Substitutions in a minibinder against a Pseudomonadaceae acetyltransferase

The target was an acetyltransferase from Pseudomonadaceae, possibly a single domain of it: MSMNDATVRHDENAHRYVLNVNGQDLGFAEYREEGPRQVFTHTEVDPSLAGQGMGSRLIHESLDDARRRGKRVVPVCGFVADYVSKHPDWNDIIDTPSP

The starting binder was: MKIKEVKLKVGNLIYILRRDEIEDSFYFIVYDEETDEYDDIAIKIKLKEFERFYEKYKELNDKEFFKEFLKEQMKKYESKRYREGFRELLERID

The predicted pose of the binder on its target:
């Protein structure tokens, strides 16, 4: 079992959830604030993390934080949309993107 | 452009280029089939950039198509870490 030292922090000023692995910021999920909604627009995860599940970790902790804060999540970013499609337990906080 | 997705299975990984209809882009995603985890990586590619790439390489089989894609990503980024990451993904093919 790989025991990466990975954490996710919420950078409210930058509107990002930031993935830190072994002391390096190697990914983020960026959102726009719209009242009670966090609109997830862009996600990046460093290609050096391939095979470690860190993208899923990042989104899981982002959505967990949003739920704890009472926020709705709008998955505009395809990365987050794909994640929630495979994890329907999040549906209670998901709003669909507007046309 | 009509293409919504191109995939290549590489061992337990699936390399995916998938269209994001909302933002007029493609995402390059690596999915780990063994752990059922999406997103070892996620890189957005502008739609026009992908269209030019696709028109140039659309006649290649999926394996060669993804090889060319990864070579272009290696040239695109100045970050040594990004280039090494893409190189590792490229080397897993074959």
């Amino acid at each position: 079992m790989s025991m990466n030292d990975a954490t996710v922090r919420h950078d409210e000023n930058a509107h990002r959830y930031v993935l830190n692995v072994n002391g390096q910021d190697l990914g983020f999920a960026e959102y726009r604030e719209e009242g009670p909604r966090q609109v997830f627009t862009h996600t990046e995860v460093d290609p050096s993390l391939a095979g470690q599940g860190m993208g899923s970790r990042l989104i899981h902790e982002s959505l967990d934080d949003a739920r704890r804060r009472g926020k709705r999540v709008v998955p505009v970013c395809g990365f987050v949309a794909d994640y929630v499609s495979k994890h329907p337990d999040w549906n209670d906080i998901i709003d669909t993107p507007s046309p | 452009m009509k293409i919504k997705e191109v995939k290549l299975k590489v061992g337990n990984l699936i390399y995916i280029l998938r269209r994001d209809e909302i933002e007029d882009s493609f995402y390059f995603i690596v999915y780990d089939e063994e752990t059922d985890e999406y997103d070892d990586i996620a890189i957005k590619i502008k739609l026009k950039e992908f269209e030019r790439f696709y028109e140039k390489y659309k006649e290649l089989n999926d394996k060669e198509f993804f090889k060319e894609f990864l070579k272009e990503q290696m040239k695109k980024y100045e970050s040594k870490r990004y280039r090494e990451g893409f190189r590792e993904l490229l080397e897993r093919i074959d």

All structures and binding outcomes here were predictions, with no measured affinities behind them.

1. The first trial changed the binder's Y to T at position 27 and G to Q at position 85. Y27, on strand 3, lay against target G78, while G85, in helix 3, grazed target P47 and S48. Predicted affinity fell sharply, and the starting design remained the reference, the best so far. The variant could not be placed reliably. Lost ring packing or crowding by glutamine could have been responsible.

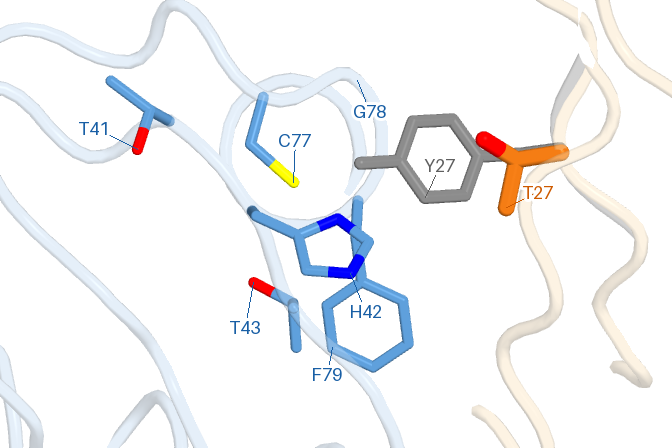
Y to T at position 27, overlaid on the earlier pose, with the old side chain gray, the new one orange, and target residues including G78 and F79 blue. Only one of the repeated predictions is pictured each time, with dashes for its possible hydrogen bonds; the description keeps to bonds found in a majority of the models.

2. Y to D at position 82 replaced a helix 3 tyrosine that hydrogen-bonded to target E44 and rested against D46 and P47. The variant scored below the reference and was dropped. Its binding mode was uncertain, but aspartate probably gave up the ring's packing while bringing negative charge near two target acids.

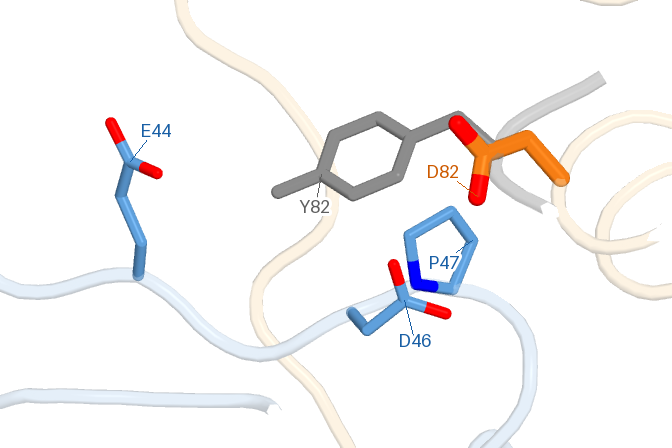
Y to D at position 82, with target E44, D46 and P47.

3. This trial paired Y to E at position 31 with E to I at position 37. Y31, on strand 3, leaned on and hydrogen-bonded to target K86; E37, on strand 4, brushed target G53 and S56. Predicted binding was essentially unchanged, and neither was kept. E31 formed a salt bridge with target K86, plausibly replacing one useful interaction with another, while I37 only skimmed target S56.

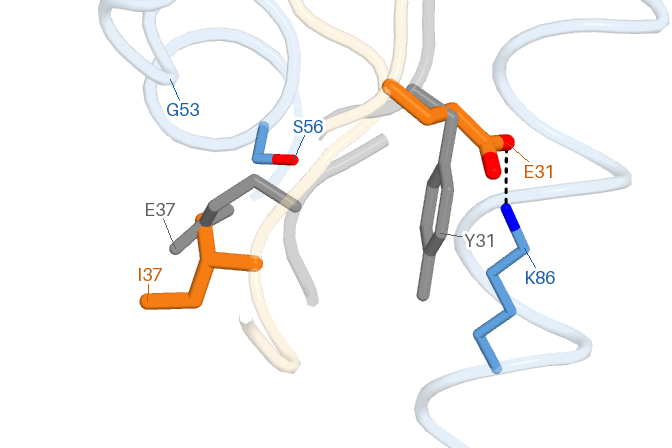
Y to E at position 31 and E to I at position 37, with target G53, S56 and K86.

4. Next came I to L at position 41, a binder loop residue resting on target P47. The substitution was predicted to be harmless but was not adopted. Leucine met target T43 and F79 and made a backbone hydrogen bond with V45, so a hydrophobic residue of equal size apparently found a comparable fit.

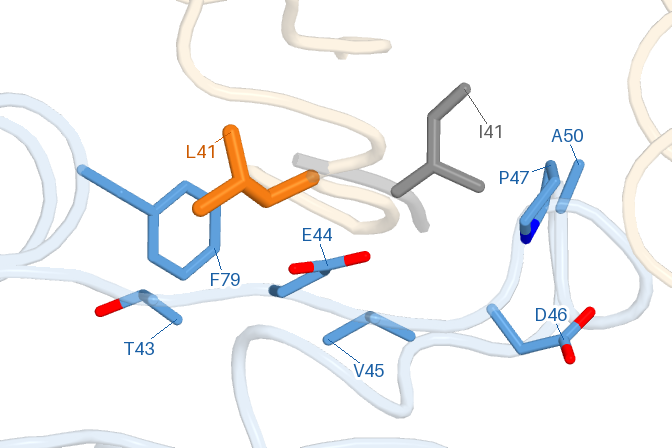
I to L at position 41, with target T43, V45, P47 and F79.

5. D to L at position 36 replaced a strand 4 aspartate that formed a salt bridge with target K86. Predicted binding was reduced, so aspartate stayed. No dependable complex emerged. Leucine cannot pair with lysine's positive charge, which likely accounted for the loss.

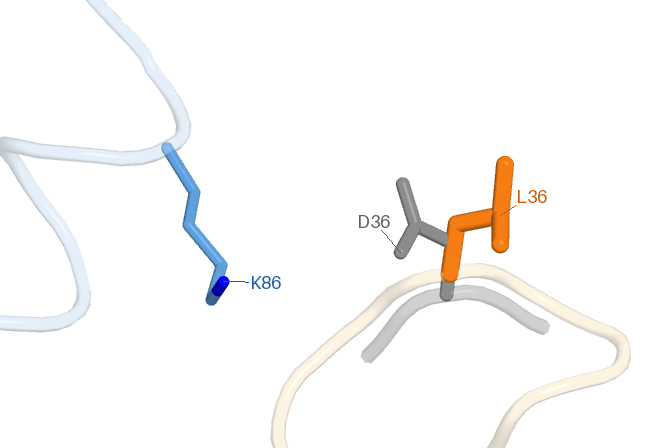
D to L at position 36, with target K86.

6. I to W at position 41 revisited the loop contact with target P47. This variant scored far below the reference and was discarded. Its placement was unresolved, but since leucine had been tolerated, the much larger indole ring was probably too bulky for the site.

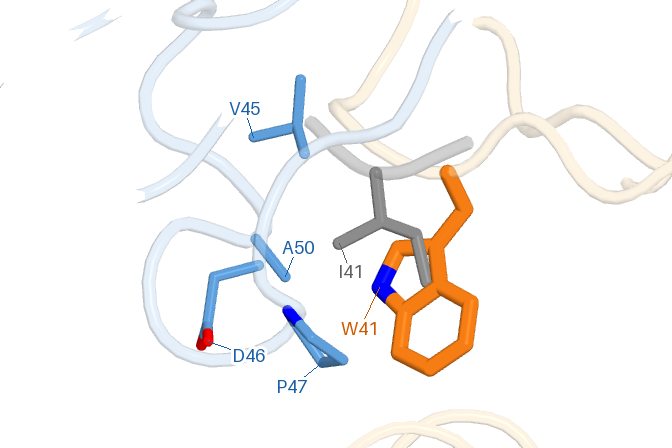
I to W at position 41, with target V45, D46, P47 and A50.

7. E to T at position 23 came with R to A at position 81. The binder's loop residue E23 lay against target V76, while R81, in helix 3, contacted target L26 and formed a salt bridge with D46. Predicted affinity fell, and both were rejected. There was no trustworthy pose to inspect. Losing the salt bridge was a plausible cause, though neither substitution was tested alone.

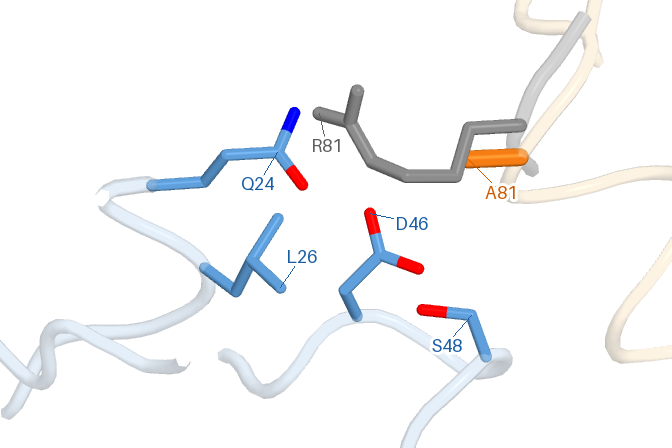
R to A at position 81, with target Q24, L26 and D46.

8. E to D at position 37 shortened the strand 4 side chain that lightly touched target G53 and S56. The variant scored about level with the reference, which stood. Aspartate made only glancing contact with target S56 and H87, suggesting that little depended on this side chain.

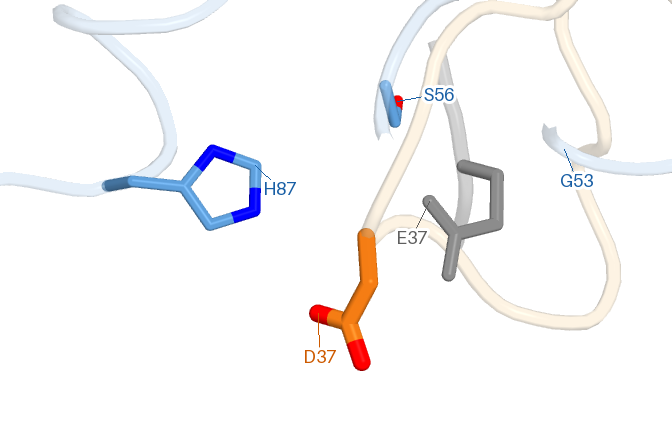
E to D at position 37, with target G53, S56 and H87.

9. I to L at position 43 altered a loop residue in marginal contact with target V45. Predicted affinity held roughly steady, and isoleucine stayed. Leucine settled against target E44, but binder D20 lost its hydrogen bond to the backbone of target G78. The two effects may have cancelled.

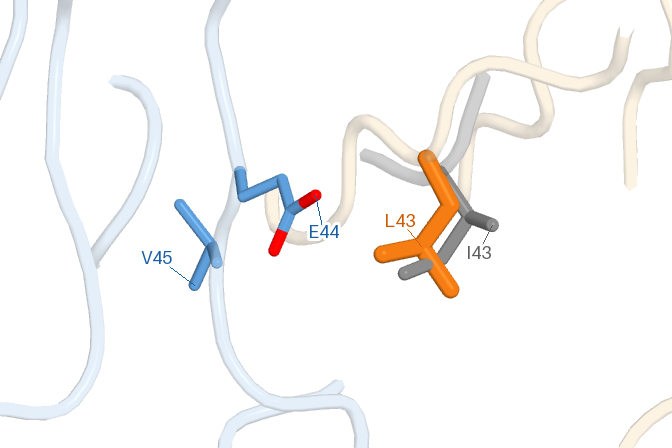
I to L at position 43, with target E44 and V45.

10. E to T at position 37 accompanied I to R at position 41. The glutamate had grazed target G53 and S56, and the isoleucine had rested on target P47. The pair was predicted to be harmful and was set aside. The complex was poorly defined. Because position 37 had tolerated other residues, the likelier cause was a long, charged arginine at a hydrophobic contact.

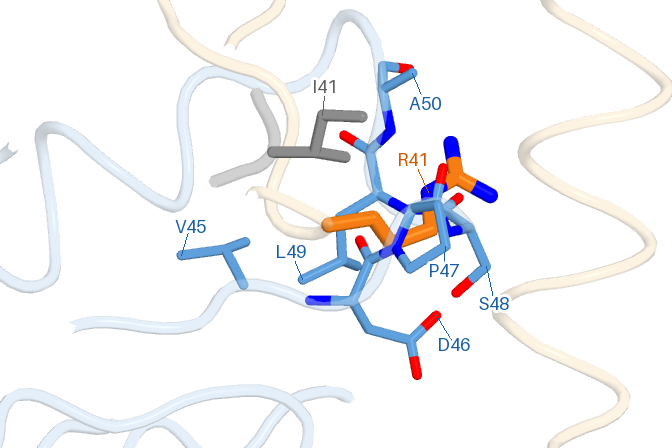
I to R at position 41, overlaid on the earlier pose, with target V45, P47 and A50.

11. E to Q at position 23 removed the charge from the loop residue lying against target V76. Predicted binding was improved, and this design became the reference. Glutamine kept that contact and hydrogen-bonded to the backbone of target T41, while binder D40 gained contact with target L49. Unlike a carboxylate, an amide can donate a hydrogen bond to a backbone carbonyl, which probably explained the gain.

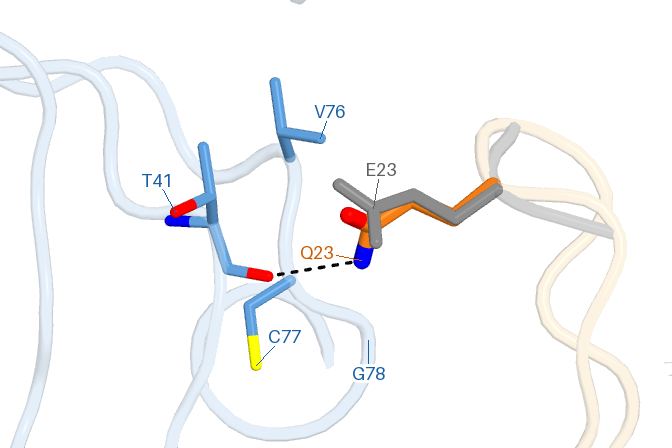
E to Q at position 23, with target T41 and V76.

12. In the same loop, I to Y at position 22 changed a residue that sat against target P97. Predicted affinity rose, and tyrosine joined Q23 in the reference. The ring reached both target V76 and P97. That broader nonpolar contact apparently outweighed the loss of binder D40's contact with target L49 and binder L89's with target A50.

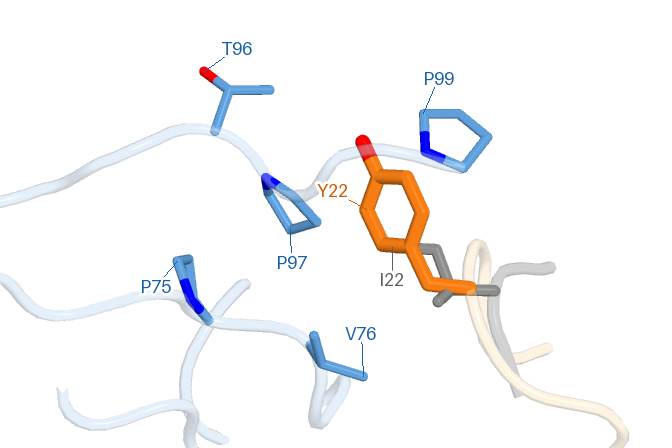
I to Y at position 22, with target V76 and P97.

13. A to G at position 42 trimmed a loop alanine that nestled against target T43 and F79 and shared a backbone hydrogen bond with V45. The variant scored below the reference, so alanine remained. Glycine only skimmed target H42 through V45. Binder Y27 shifted from target D82 to F79, and binder D39 gained hydrogen bonds to the backbone of target G51 and Q52. The missing methyl group and a more flexible loop probably cost more than those bonds returned.

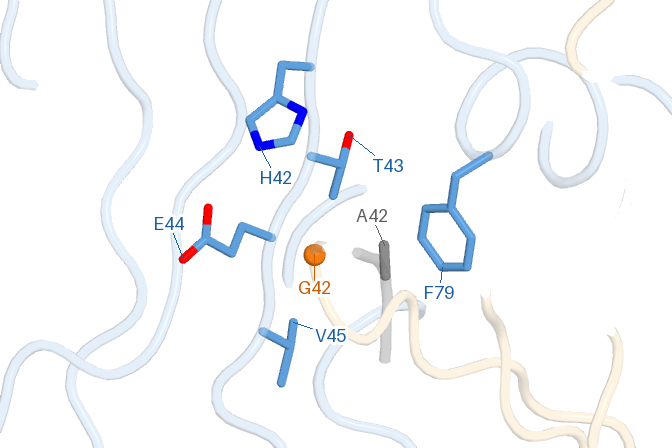
A to G at position 42, with target T43, V45 and F79.

14. I to M at position 29 changed a strand 3 residue in contact with target F79. Predicted binding was about the same, and the reference stood. Methionine kept that contact and also reached target D82, so either hydrophobic side chain seemed adequate beside the aromatic ring.

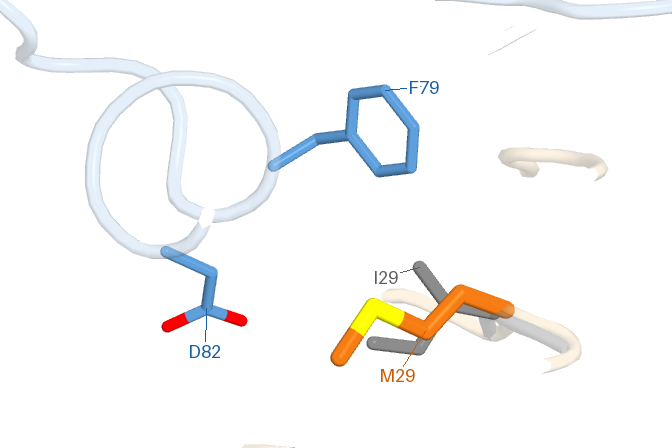
I to M at position 29, with target F79 and D82.

15. D to L at position 40 was combined with R to A at position 81. D40, on strand 4, lay against target A50 and G51 and hydrogen-bonded to the backbone of G51, Q52 and G53; binder R81 contacted target L26 and D46. Together they reduced predicted binding, and neither was retained. Leucine turned to target V45 and F79, alanine scarcely reached target D46 through S48, and binder D39 picked up bonds to target G51 and Q52. Both trials that removed R81 had now lost ground, implicating it without isolating it.

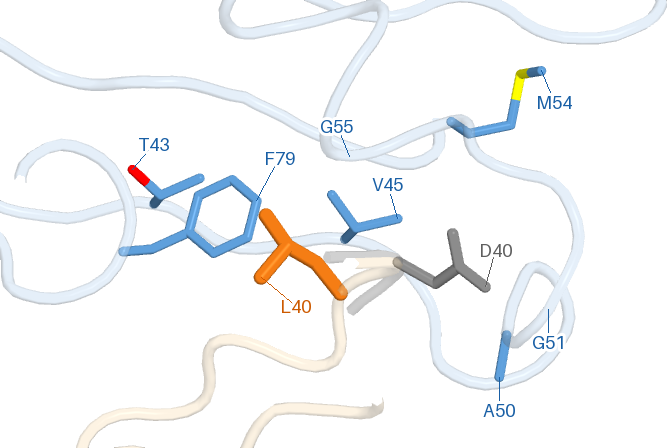
D to L at position 40, with target V45, A50, G51 and F79.

16. D to Y at position 20 came with Y to I at position 22. In this binder loop, D20 hydrogen-bonded to the backbone of target G78, and Y22 covered target V76 and P97. Predicted affinity fell steeply, and the reference was kept. Y20 lay against target G78 and D82 without the hydrogen bond, and I22 reached only target P97. Binder Y27 traded its interactions with target D82 for contact with C77, and binder K44 lost its bond to target T41. Undoing trial 12 likely explained part of the drop, and its size suggested that Y20 added to it.

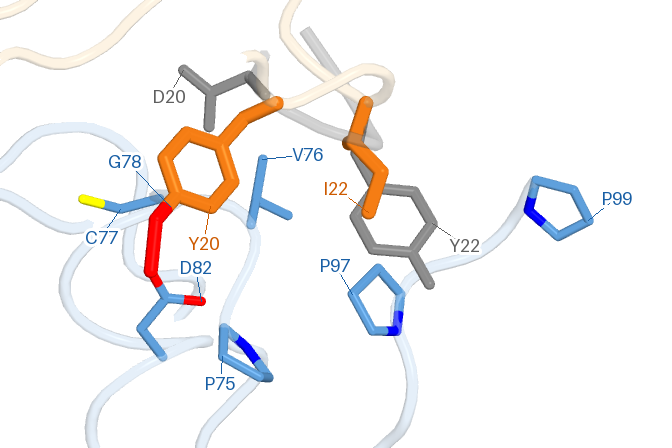
D to Y at position 20 and Y to I at position 22, with target V76, G78, D82 and P97.

17. I to A at position 41 and I to G at position 43 shrank two loop residues. The first rested on target P47 and A50, and the second brushed target E44 and V45. The pair scored above the reference and was carried forward. A41 only grazed target V45, G43 made no lasting contact, and binder A42 lost contact with target T43. Hydrogen bonds appeared from binder E37 to target H87 and from binder D39 to the backbone of target G51 and Q52. A slimmer loop may have let strand 4 settle better, but those D39 bonds had also appeared in lower-scoring variants, so the contacts did not fully explain the gain.

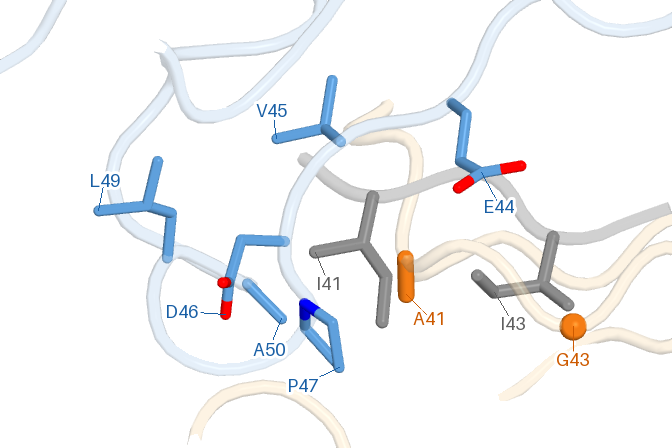
I to A at position 41 and I to G at position 43, with target E44, V45, P47 and A50.

18. I to M at position 29 was tried on the new reference, where isoleucine still met target F79. It was again predicted to be harmless, with no clear gain, and was not kept. Methionine simply preserved that contact, apparently doing the same job.

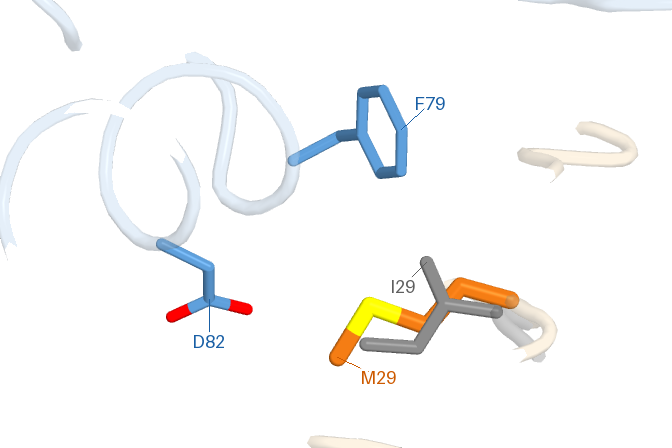
I to M at position 29, with target F79 and D82.

The best design came from trial 17, carried Y22, Q23, A41 and G43, and scored far above the start, with a confidently predicted interface: MKIKEVKLKVGNLIYILRRDEYQDSFYFIVYDEETDEYDDAAGKIKLKEFERFYEKYKELNDKEFFKEFLKEQMKKYESKRYREGFRELLERID

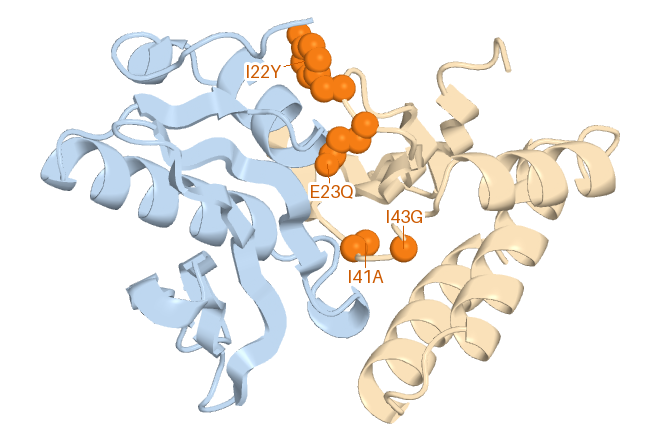
The whole final complex, with the target pale blue, the binder pale orange, and side chains that differ from the start as orange spheres.

Against this target, the predictions favored a binder loop with tyrosine at position 22 spanning target V76 and P97, an amide at 23 bonding to the backbone of target T41, and probably aspartate at 20 for target G78. They also favored aspartate at 36 opposite target K86, tyrosine at 82 over target E44, D46 and P47, and alanine over glycine at 42. Binder Y27 and R81 looked worth keeping, although that evidence came from paired substitutions. In the final model, binder R18 paired with target D82, and binder D39 had replaced D40 in bonding to the backbone of target G51 through G53.

Small residues at binder positions 41 and 43 were favored as a pair, position 29 accepted isoleucine or methionine against target F79, and position 37 was tolerant. The predictions argued against tryptophan, and probably arginine, at binder position 41, against aspartate at 82 beside the target's acids, and against trading the salt bridge at 36 for a hydrophobic side chain.